What an antibody needs to hold one loop-and-helix face of a DUF934 protein

What does a binder meet on this face of the target, a DUF934 domain-containing protein from Paracoccaceae? Its most distinctive feature is an exposed aspartate at the edge of a short, greasy helix, with loops rich in alanine and glycine close by.

The target sequence is MPTLRDINGILEDAWTRLDEGADAPAGPAIYPFPGDVAGNDPALIGIHVSNDVDPEAVVPMFERVSLISVAFPAFTDGRGFSIARRLRALGYTGRLRAAGPVIADQFRYLLECGFDEVEVPDALAARQPQEQWARAADEVTLSYQRGYAGRSNILEARRAARDV

The starting antibody, heavy chain variable domain then light, is VH: QVQLVQSGAEVKKPGSSVKVSCKAFGGFIRNLYISWVRQAPGQGLEWMGRILPISGYTNYAQKFQGRVTLIADKSTNTAYMELSSLRSEDTAVYYCAGTRVNEYGLGLSIWGQGTMVTVSS VL: DIQMTQSPSSLSASVGDRVTITCRASQGIGKLLAWYQQKPEKAPKSLIYAASNLQSGVPSRFSGSGSGTDFTLTISSLQPEDFATYYCQQGWDLPKTFGGGTKVEIK

This is the structural model for those sequences.
């Protein structure tokens, strides 16, 4: 099972990734893009886009989904970073996930590009202890405190926890 | 656990508007999807709409499209429901109800106490 | 809109009875069905989510089953505190429609 994490640590992943044509589960599902999605509730609908998707082609889905997952086939493949920046610039405000063999050293840059969370294969996650991810997250918090507008949901969580 | 606390009862005249607040305690509304459900006296539950506070996106039941506005203010941790052009048949208890975005039970697991809105001339 | 048909609309039963309430969807909804209990002058409480999962703190005498279009809430041994109205709700499509309710009276 892949490990899901955000700026605050490891998350339980309620999303089920679907192969083409699979039946929707009792719960939120990530559908391959392009393709049909079941139902009309954004809270239950996510999509997985390739690292060569045209970001403008995804725009019609922005109000149909609450999660976009972007493929990272290898940690050396940087196209996913550009896709994330473009989706945010086009107005996507939902959750954005990087999925694939990214490494902890990239976590700061992933968050700066607009990703909220990362999904990493278990073999790679086991080689990168939580401390490495936590250090990378702390660096992002300092960078974003300079008013990086449009990504306040992660930074608001950090700021709100500090203010309490 | 997260608790939703609503504003107090209101008495309104036909044609006016009402704005009901729903404040979260013990958690943040950005981690919830907030639905609004009403119940007329002696009647069942009626889903009105939902807001996704993180994005601000709203979904309304067709019956209320054009009269209801849902708002989330993350800075005050409060959701609002505004219903305009009130009629006597809008007399009901209005509930806000939440679903956690990351812990999918997919039902409305967190309920406010309800706000009675009475519309009379 | 997905129509949710609940039956019966009301029933009376004795303490200790097994009570069964049904809910039928006008189209397939997988297992995206929730059950709520509402006592007079109180907000609803979640009992069951995803057709069969018991919400935390709900007594084990409550159970849910079904998938697709046909769903059942069962109370295995009715207790006096189970006097309430029960609602189902589909979670598949917007709007998130409720069933009409089943009023359970204890005798």
């Amino acid at each position: 099972m892949p490990t899901l994490r955000d700026i605050n640590g490891i998350l339980e992943d309620a999303w089920t990734r679907l192969d083409e044509g699979a039946d929707a589960p009792a719960g939120p599902a990530i559908y391959p893009f392009p393709g049909d999605v079941a139902g009309n509730d954004p809270a239950l609908i996510g999509i997985h886009v390739s690292n060569d998707v045209d970001p403008e082609a995804v725009v019609p889905m922005f109000e149909r989904v609450s999660l976009i997952s972007v493929a990272f086939p290898a940690f050396t493949d940087g196209r996913g970073f550009s896709i994330a920046r473009r989706l945010r610039a086009l107005g996507y405000t939902g959750r954005l996930r990087a999925a694939g063999p990214v490494i902890a050293d990239q976590f700061r840059y992933l968050l700066e590009c607009g990703f909220d969370e990362v999904e990493v294969p278990d073999a790679l996650a086991a080689r990168q202890p939580q401390e490495q991810w936590a250090r990378a997250a702390d660096e992002v918090t300092l960078s974003y405190q300079r008013g990086y507008a449009g990504r306040s949901n992660i930074l608001e969580a950090r700021r709100a926890a500090r203010d309490v | 656990q997260v608790q939703l606390v609503q504003s107090g009862a209101e008495v309104k005249k036909p044609g006016s508007s009402v704005k009901v607040s729903c404040k979260a305690f013990g958690g943040f509304i950005r981690n919830l999807y907030i639905s609004w459900v009403r119940q007329a006296p002696g009647q069942g539950l009626e889903w009105m709409g939902r807001i996704l506070p993180i994005s601000g996106y709203t979904n309304y039941a067709q019956k209320f499209q054009g009269r209801v506005t849902l708002i989330a203010d993350k800075s005050t941790n409060t959701a609002y429901m505004e219903l305009s052009s009130l009629r006597s048949e809008d007399t009901a208890v209005y509930y806000c109800a939440g679903t956690r975005v990351n812990e999918y039970g997919l039902g409305l697991s967190i309920w406010g106490q309800g706000t009675m809105v009475t519309v009379s001339s | 809109d997905i129509q949710m048909t609940q039956s019966p609309s009301s029933l009376s039963a004795s303490v200790g009875d097994r009570v069964t309430i049904t809910c039928r969807a006008s189209q397939g909804i997988g297992k995206l069905l929730a059950w709520y209990q509402q006592k007079p002058e109180k907000a609803p409480k979640s009992l069951i989510y995803a057709a069969s999962n018991l919400q935390s703190g709900v007594p084990s005498r409550f159970s849910g089953s079904g998938s697709g279009t046909d769903f059942t809430l069962t109370i295995s041994s009715l207790q006096p505190e189970d006097f309430a109205t029960y609602y189902c709700q589909q979670g598949w499509d917007l709007p998130k429609t409720f069933g009409g309710g089943t009023k359970v009276e204890i005798k």

That aspartate is Asp41, and the helix beside it begins Pro42, Ala43, Leu44. In the starting model, H:Arg50 and L:Lys96 both form salt bridges with Asp41. H: and L: mark the antibody's chains, each numbered sequentially from its first residue; residues without a prefix belong to the target. All of this is computation, not measurement: structures come from a prediction model, and each effect from comparing how that model scores the interfaces.

1. What happens when two loops lose polar side chains at once, through H:Y104L/L:K96I? H:Tyr104, in CDR-H3, rests on Ala14, while L:Lys96, in CDR-L3, pairs with Asp41. The design scores far below the start, which remains the best design so far. Neither new side chain is placed reliably, so no new contacts can be read. Losing the positive charge opposite Asp41 may contribute, but the two mutations are not separated.

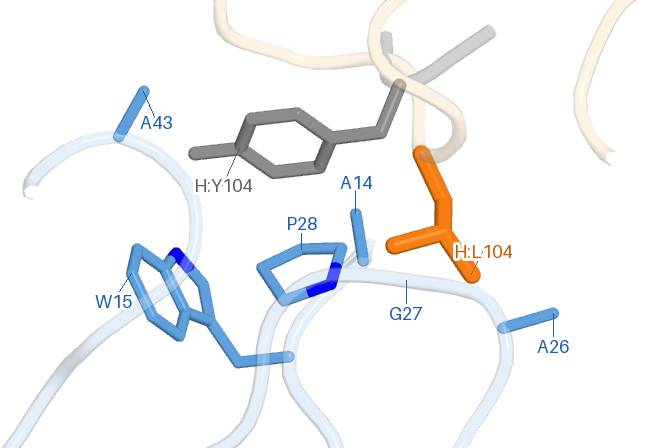
Close-up of H:Y104L, with the variant laid onto the earlier design's pose: old side chain gray, new one orange, and target residues, including Ala14, Trp15 and Ala43, blue. Here and below, any dashes link polar atoms that lie close in one sampled model; the text goes by what most predictions agree on, which may be fewer bonds.

2. Does a hydroxyl group help at the start of CDR-H1, as in H:F28Y? H:Phe28 has no steady contact with the target. Computed binding stays about level, and the starting design is kept. H:Tyr28 does not reach the target either, which probably explains why so little changes.

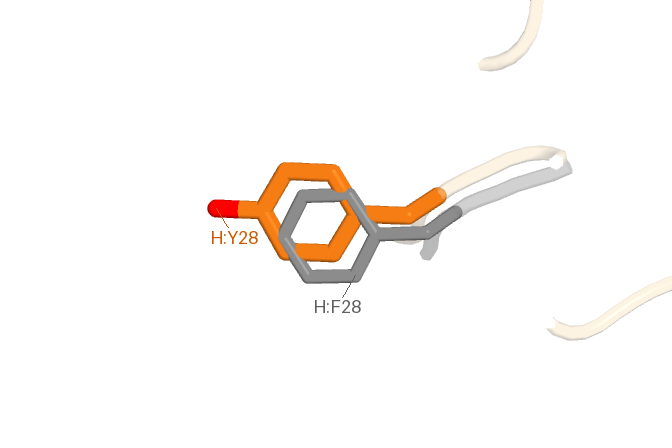
Close-up of H:F28Y, with the old binder laid onto the new pose; no target residue is close enough to be drawn.

3. Can the interface spare one hydroxyl and one greasy side chain, as H:Y33F/L:L94A asks? H:Tyr33, in CDR-H1, lies against Ala43. L:Leu94, in CDR-L3, covers Asn40 and Asp41, and its backbone hydrogen-bonds to Asn40. The modelled interface deteriorates greatly, and the design is set aside. The new side chains have no trustworthy placement, and the pair leaves open which loss matters more.

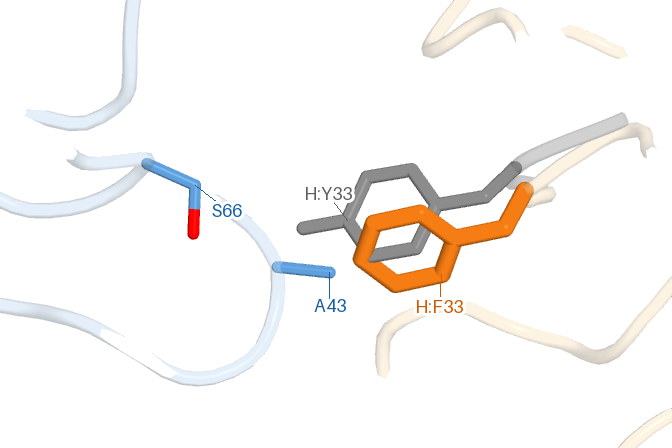
Close-up of H:Y33F, with the variant laid onto the earlier design's pose, beside target residues Ala43 and Ser66.

4. What if the aromatic bulk moves from one heavy-chain loop to another, with H:Y33G/H:Y57W? H:Tyr33 touches Ala43, and H:Tyr57, in CDR-H2, touches Phe62 and Glu63. The design scores neither clearly above nor below the best so far, which stays in place. The antibody shifts: H:Gly33 touches nothing steadily, while H:Trp57 covers Pro42 and Ala43. The large ring may make up for the missing one, although H:Leu106 also loses Leu44 and the light chain rearranges around Asn40.

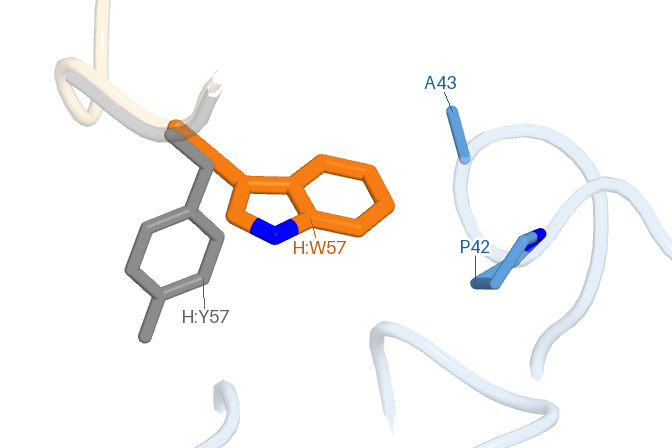
Close-up of H:Y57W, with the old binder laid onto the new pose, beside target residues Pro42 and Ala43.

5. Is there use for an aromatic ring at the tip of CDR-H1, as in H:N31Y? H:Asn31 makes no steady contact. The mutation is predicted to bind better, and H:Tyr31 is carried forward. Yet the new side chain has no steady contact in this model either, so the contacts do not explain the gain.

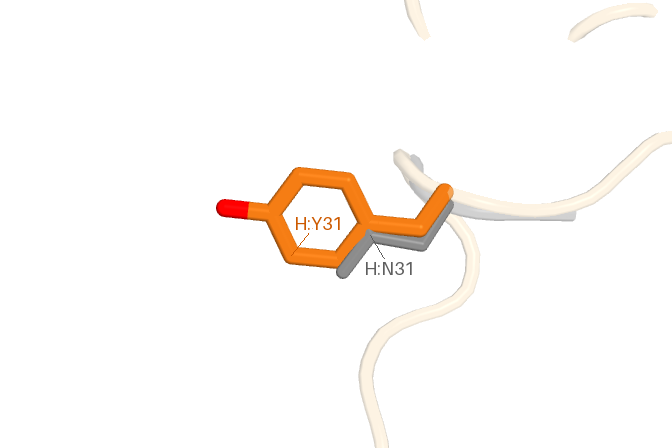
Close-up of H:N31Y, with the old binder laid onto the new pose; no target residue is close enough to be drawn.

6. Would a smaller, purely greasy side chain suit CDR-H2 better, as in H:Y57L? In the current model H:Tyr57 no longer holds the target steadily. Computed binding goes up, and H:Leu57 joins H:Tyr31 in the best design so far. The leucine lies against Pro42 and Glu63, H:Tyr104 hydrogen-bonds to the backbone of Ala26, and L:Leu32 gains contact with Leu44. A compact nonpolar side chain plausibly fits beside the proline.

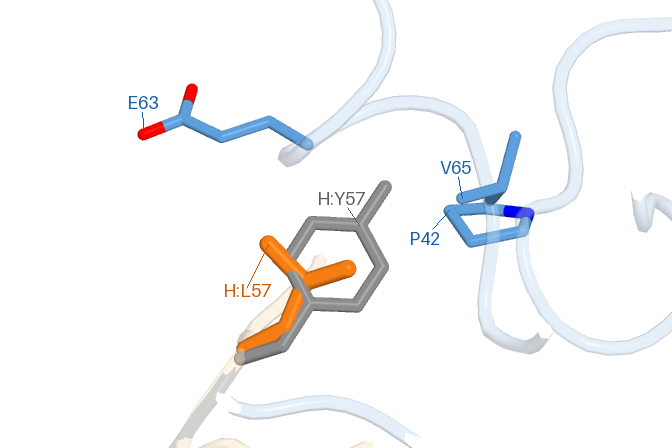
Close-up of H:Y57L, with the old binder laid onto the new pose, beside target residues Pro42, Glu63 and Val65.

7. Can a small branched side chain replace the CDR-H1 tyrosine, as in H:Y33V? H:Tyr33 still rests on Ala43. The design is predicted to bind far worse and is not kept. H:Val33 has no steady contact, and the antibody adopts a different pose. Valine is probably too small to replace the tyrosine's ring.

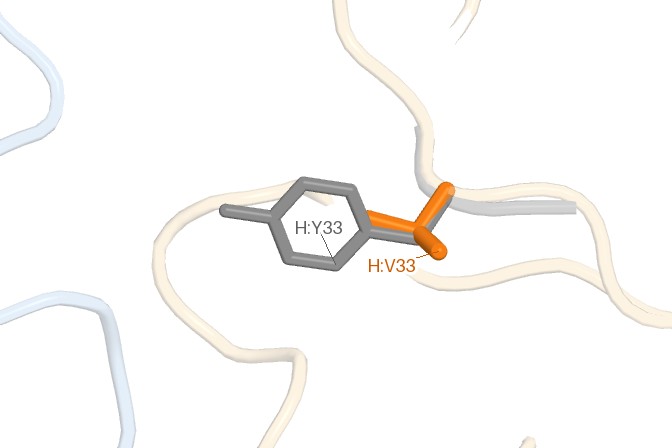
Close-up of H:Y33V, with the old binder laid onto the new pose; no target residue is close enough to be drawn.

8. What does a side chain add where CDR-L1 has none, as in L:G30N? L:Gly30 makes no steady contact. The modelled interface improves, and L:Asn30 is carried forward. It now covers Ala26 in the target's alanine-rich loop, though H:Tyr104 loses its hydrogen bond to that residue's backbone. The added surface against Ala26 is a likely source of the gain.

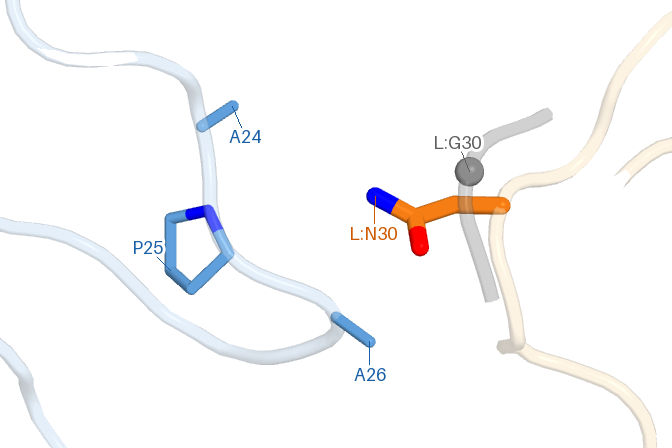
Close-up of L:G30N beside target residues Ala24, Pro25 and Ala26.

9. Should the acidic residue in CDR-H3 become aromatic, as in H:E103Y? H:Glu103 only grazes Ala14. This design scores below the best so far and is dropped. H:Tyr103 finds no steady contact and the pose shifts: H:Tyr104 turns to Asp41 and Ala43, while H:Arg30 and H:Tyr31 both let go of Asp6. The bulkier ring may be hard to fit here.

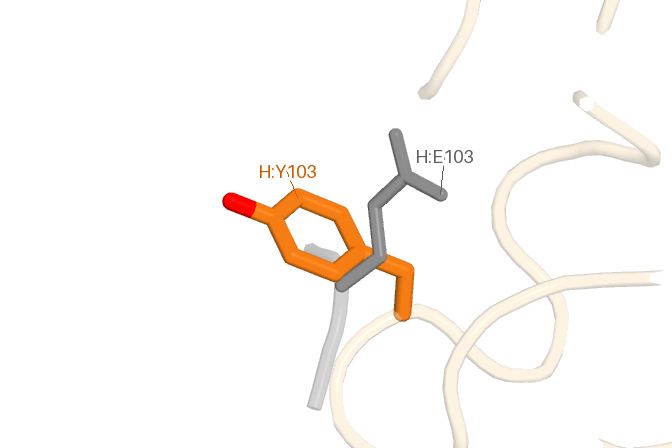
Close-up of H:E103Y, with the old binder laid onto the new pose; no target residue is close enough to be drawn.

10. Does a positive charge do more than a ring near Asp6, as in H:Y31R? H:Tyr31 now hydrogen-bonds to Asp6 and Asn8 and lies against Asp6. Computed binding barely moves, and the tyrosine stays. H:Arg31 forms a salt bridge with Asp6, but H:Arg30 loses its own. One charge pairing seems simply to replace another.

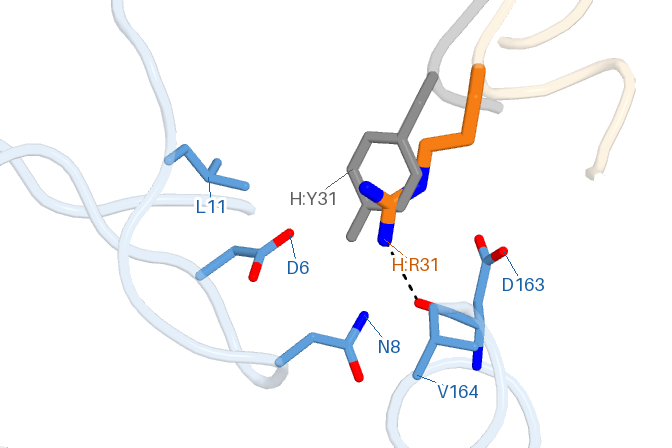
Close-up of H:Y31R beside target residues Asp6, Asn8, Leu11, Asp163 and Val164.

11. Is a longer greasy side chain enough at the CDR-H1 tyrosine, as in H:Y33L? H:Tyr33 sits on Ala43. The modelled interface becomes much worse, so the mutation is left behind. H:Leu33 hardly reaches Ala43, the pose shifts, and H:Tyr31 loses Asp6 and Asn8, despite new contacts from H:Val101 and H:Asn102 to Ala14. Leucine lacks both the ring and the hydroxyl, which may be why it falls short.

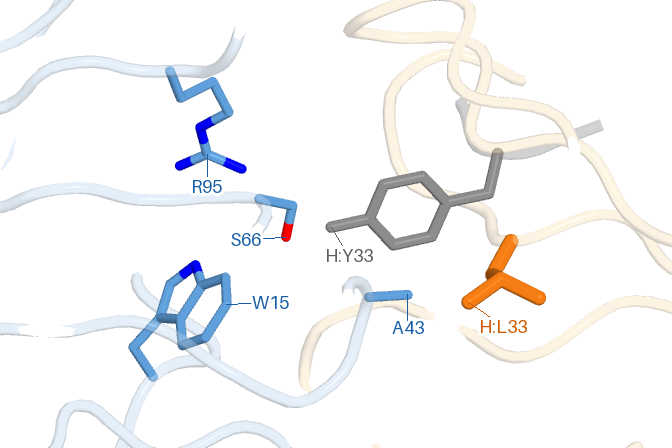
Close-up of H:Y33L beside target residues Trp15, Ala43, Ser66 and Arg95.

12. Can CDR-L1 carry a negative charge in place of a greasy side chain, as in L:L32D? L:Leu32 covers Ala26 and Leu44. The design scores far below the best so far, which is unchanged. L:Asp32 has only a slight touch on Leu44, and the shifted pose costs H:Arg30 and H:Tyr31 their hold on Asp6. A charged group is likely a poor partner for alanine and leucine.

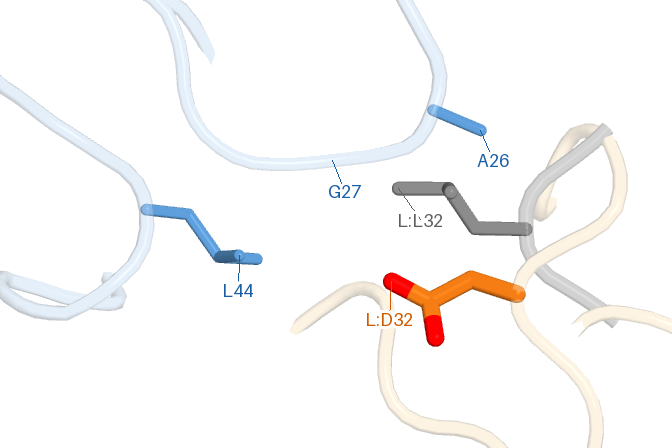
Close-up of L:L32D beside target residues Ala26, Gly27 and Leu44.

13. Would a polar side chain make more of Asp41, as in L:L94Q? L:Leu94 covers Asn40 and Asp41 and hydrogen-bonds to Asn40 through its backbone. Computed binding goes down by a large margin, and the leucine is retained. L:Gln94 keeps that backbone bond and adds one to Asp41, but no longer covers Asn40; elsewhere H:Leu52 loses Ser66 and H:Ser55 loses Thr93. The extra hydrogen bond apparently does not repay the lost greasy surface, though these contacts hardly account for so large a drop.

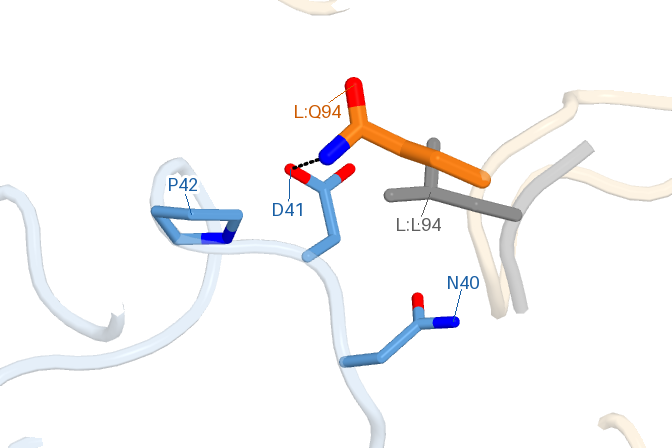
Close-up of L:L94Q beside target residues Asn40, Asp41 and Pro42.

14. Is one basic residue as good as another beside Asp6, as in H:R30K? H:Arg30, in CDR-H1, forms a salt bridge with Asp6. The prediction shows no clear change, and the arginine stays. H:Lys30 leaves Asp6 and instead lies against Arg162, hydrogen-bonding to its backbone. The score seems not to depend on the original salt bridge.

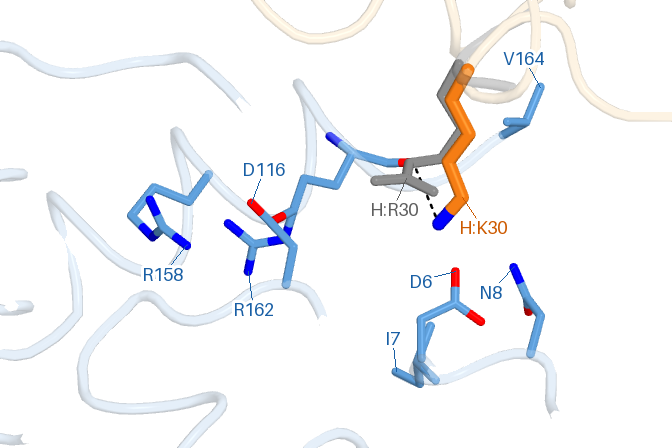
Close-up of H:R30K beside target residues including Asp6, Asn8, Asp116, Arg158 and Arg162.

15. What if the charge at that position goes altogether, with H:R30L? H:Arg30 again starts out paired with Asp6. The design scores about level with the best so far, and nothing is carried forward. H:Leu30 makes no steady contact, and H:Tyr31 no longer lies against Asp6, but H:Tyr104 regains its hydrogen bond to the backbone of Ala26. Such exchanges may offset the missing charge.

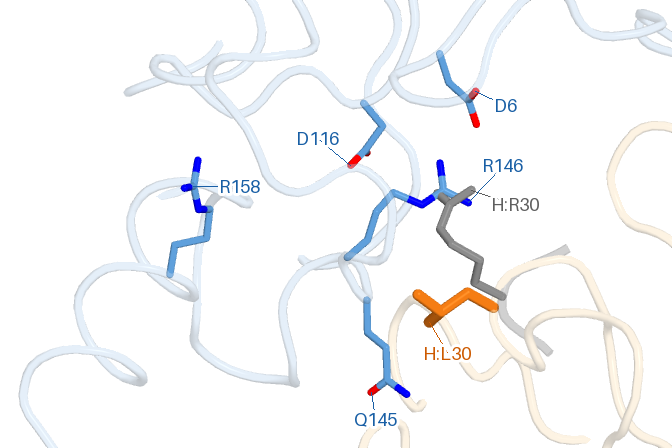
Close-up of H:R30L beside target residues including Asp6, Asp116, Arg146 and Arg158.

16. Does the tip of CDR-H1 still need its tyrosine, or will H:Y31N do? H:Tyr31 hydrogen-bonds to Asp6 and Asn8. Restoring the original asparagine leaves the predicted strength roughly where it was, and the tyrosine is kept. H:Asn31 has no steady contact, and H:Leu52 loses Ser66. The earlier gain from tyrosine is thus not clearly repeated in this later design, and the contacts do not say why.

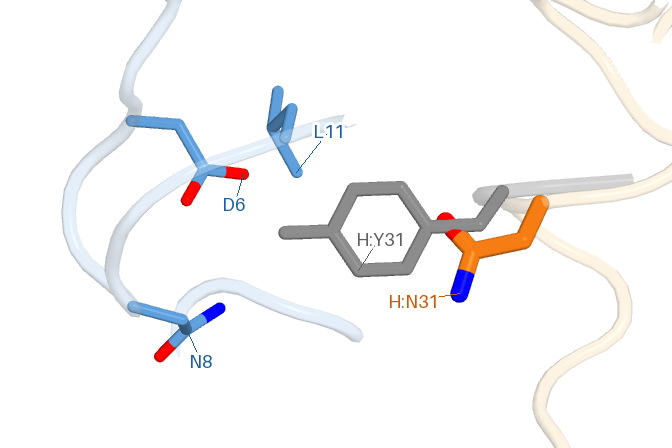
Close-up of H:Y31N beside target residues Asp6, Asn8 and Leu11.

17. Can two small greasy adjustments matter, as in H:I29L/H:V101I? H:Ile29, in CDR-H1, has no steady contact, and H:Val101, in CDR-H3, only brushes Trp15 and Arg95. The pair is predicted to bind better, and both mutations are carried forward. H:Leu29 still touches nothing, whereas H:Ile101 settles against Arg95. Its slightly larger side chain may help, but the trial cannot divide the credit.

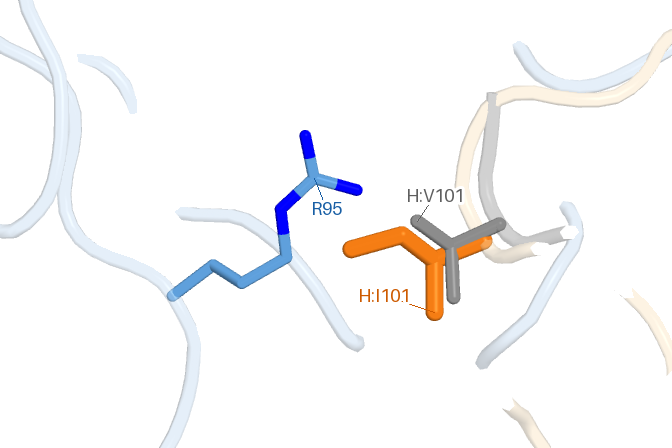
Close-up of H:V101I beside target residue Arg95.

Which design finishes ahead? It is the last one, carrying H:I29L, H:N31Y, H:Y57L, H:V101I and L:G30N, and it scores far above the start.

The final sequence, heavy chain then light, is VH: QVQLVQSGAEVKKPGSSVKVSCKAFGGFLRYLYISWVRQAPGQGLEWMGRILPISGLTNYAQKFQGRVTLIADKSTNTAYMELSSLRSEDTAVYYCAGTRINEYGLGLSIWGQGTMVTVSS VL: DIQMTQSPSSLSASVGDRVTITCRASQGINKLLAWYQQKPEKAPKSLIYAASNLQSGVPSRFSGSGSGTDFTLTISSLQPEDFATYYCQQGWDLPKTFGGGTKVEIK

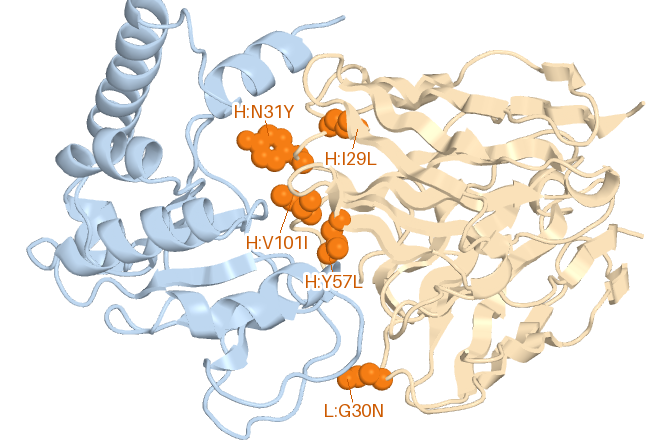
The whole final complex, target pale blue and binder pale orange, with the side chains that differ from the start as orange spheres.

So what does this target want from a binder? The predictions favor greasy side chains around the helix: leucine at H:57 against Pro42, and leucine at L:32 over Ala26 and Leu44, where aspartate does great harm. They favor leucine at L:94 beside Asn40 and Asp41; glutamine there is much worse, and alanine failed only in company with another mutation. Tyrosine is the safest choice at H:33, since valine and leucine each cost a great deal, although glycine was tolerated when tryptophan arrived at H:57. Asparagine at L:30 is favored for reaching Ala26, and glutamate is preferred to tyrosine at H:103.

Basic residues at H:50 and L:96 face Asp41 and are sensible to keep, but the first was never varied and the second changed only alongside H:104. Isoleucine at H:101 looks useful against Arg95, with its credit shared with H:29. Around Asp6 there is more freedom: H:30 accepts arginine, lysine or leucine with no clear change, and tyrosine at H:31 helped early but later scored level with arginine and asparagine. Above all, the predictions advise against placing charge on the alanine and leucine surface, or trading greasy cover for a single new hydrogen bond.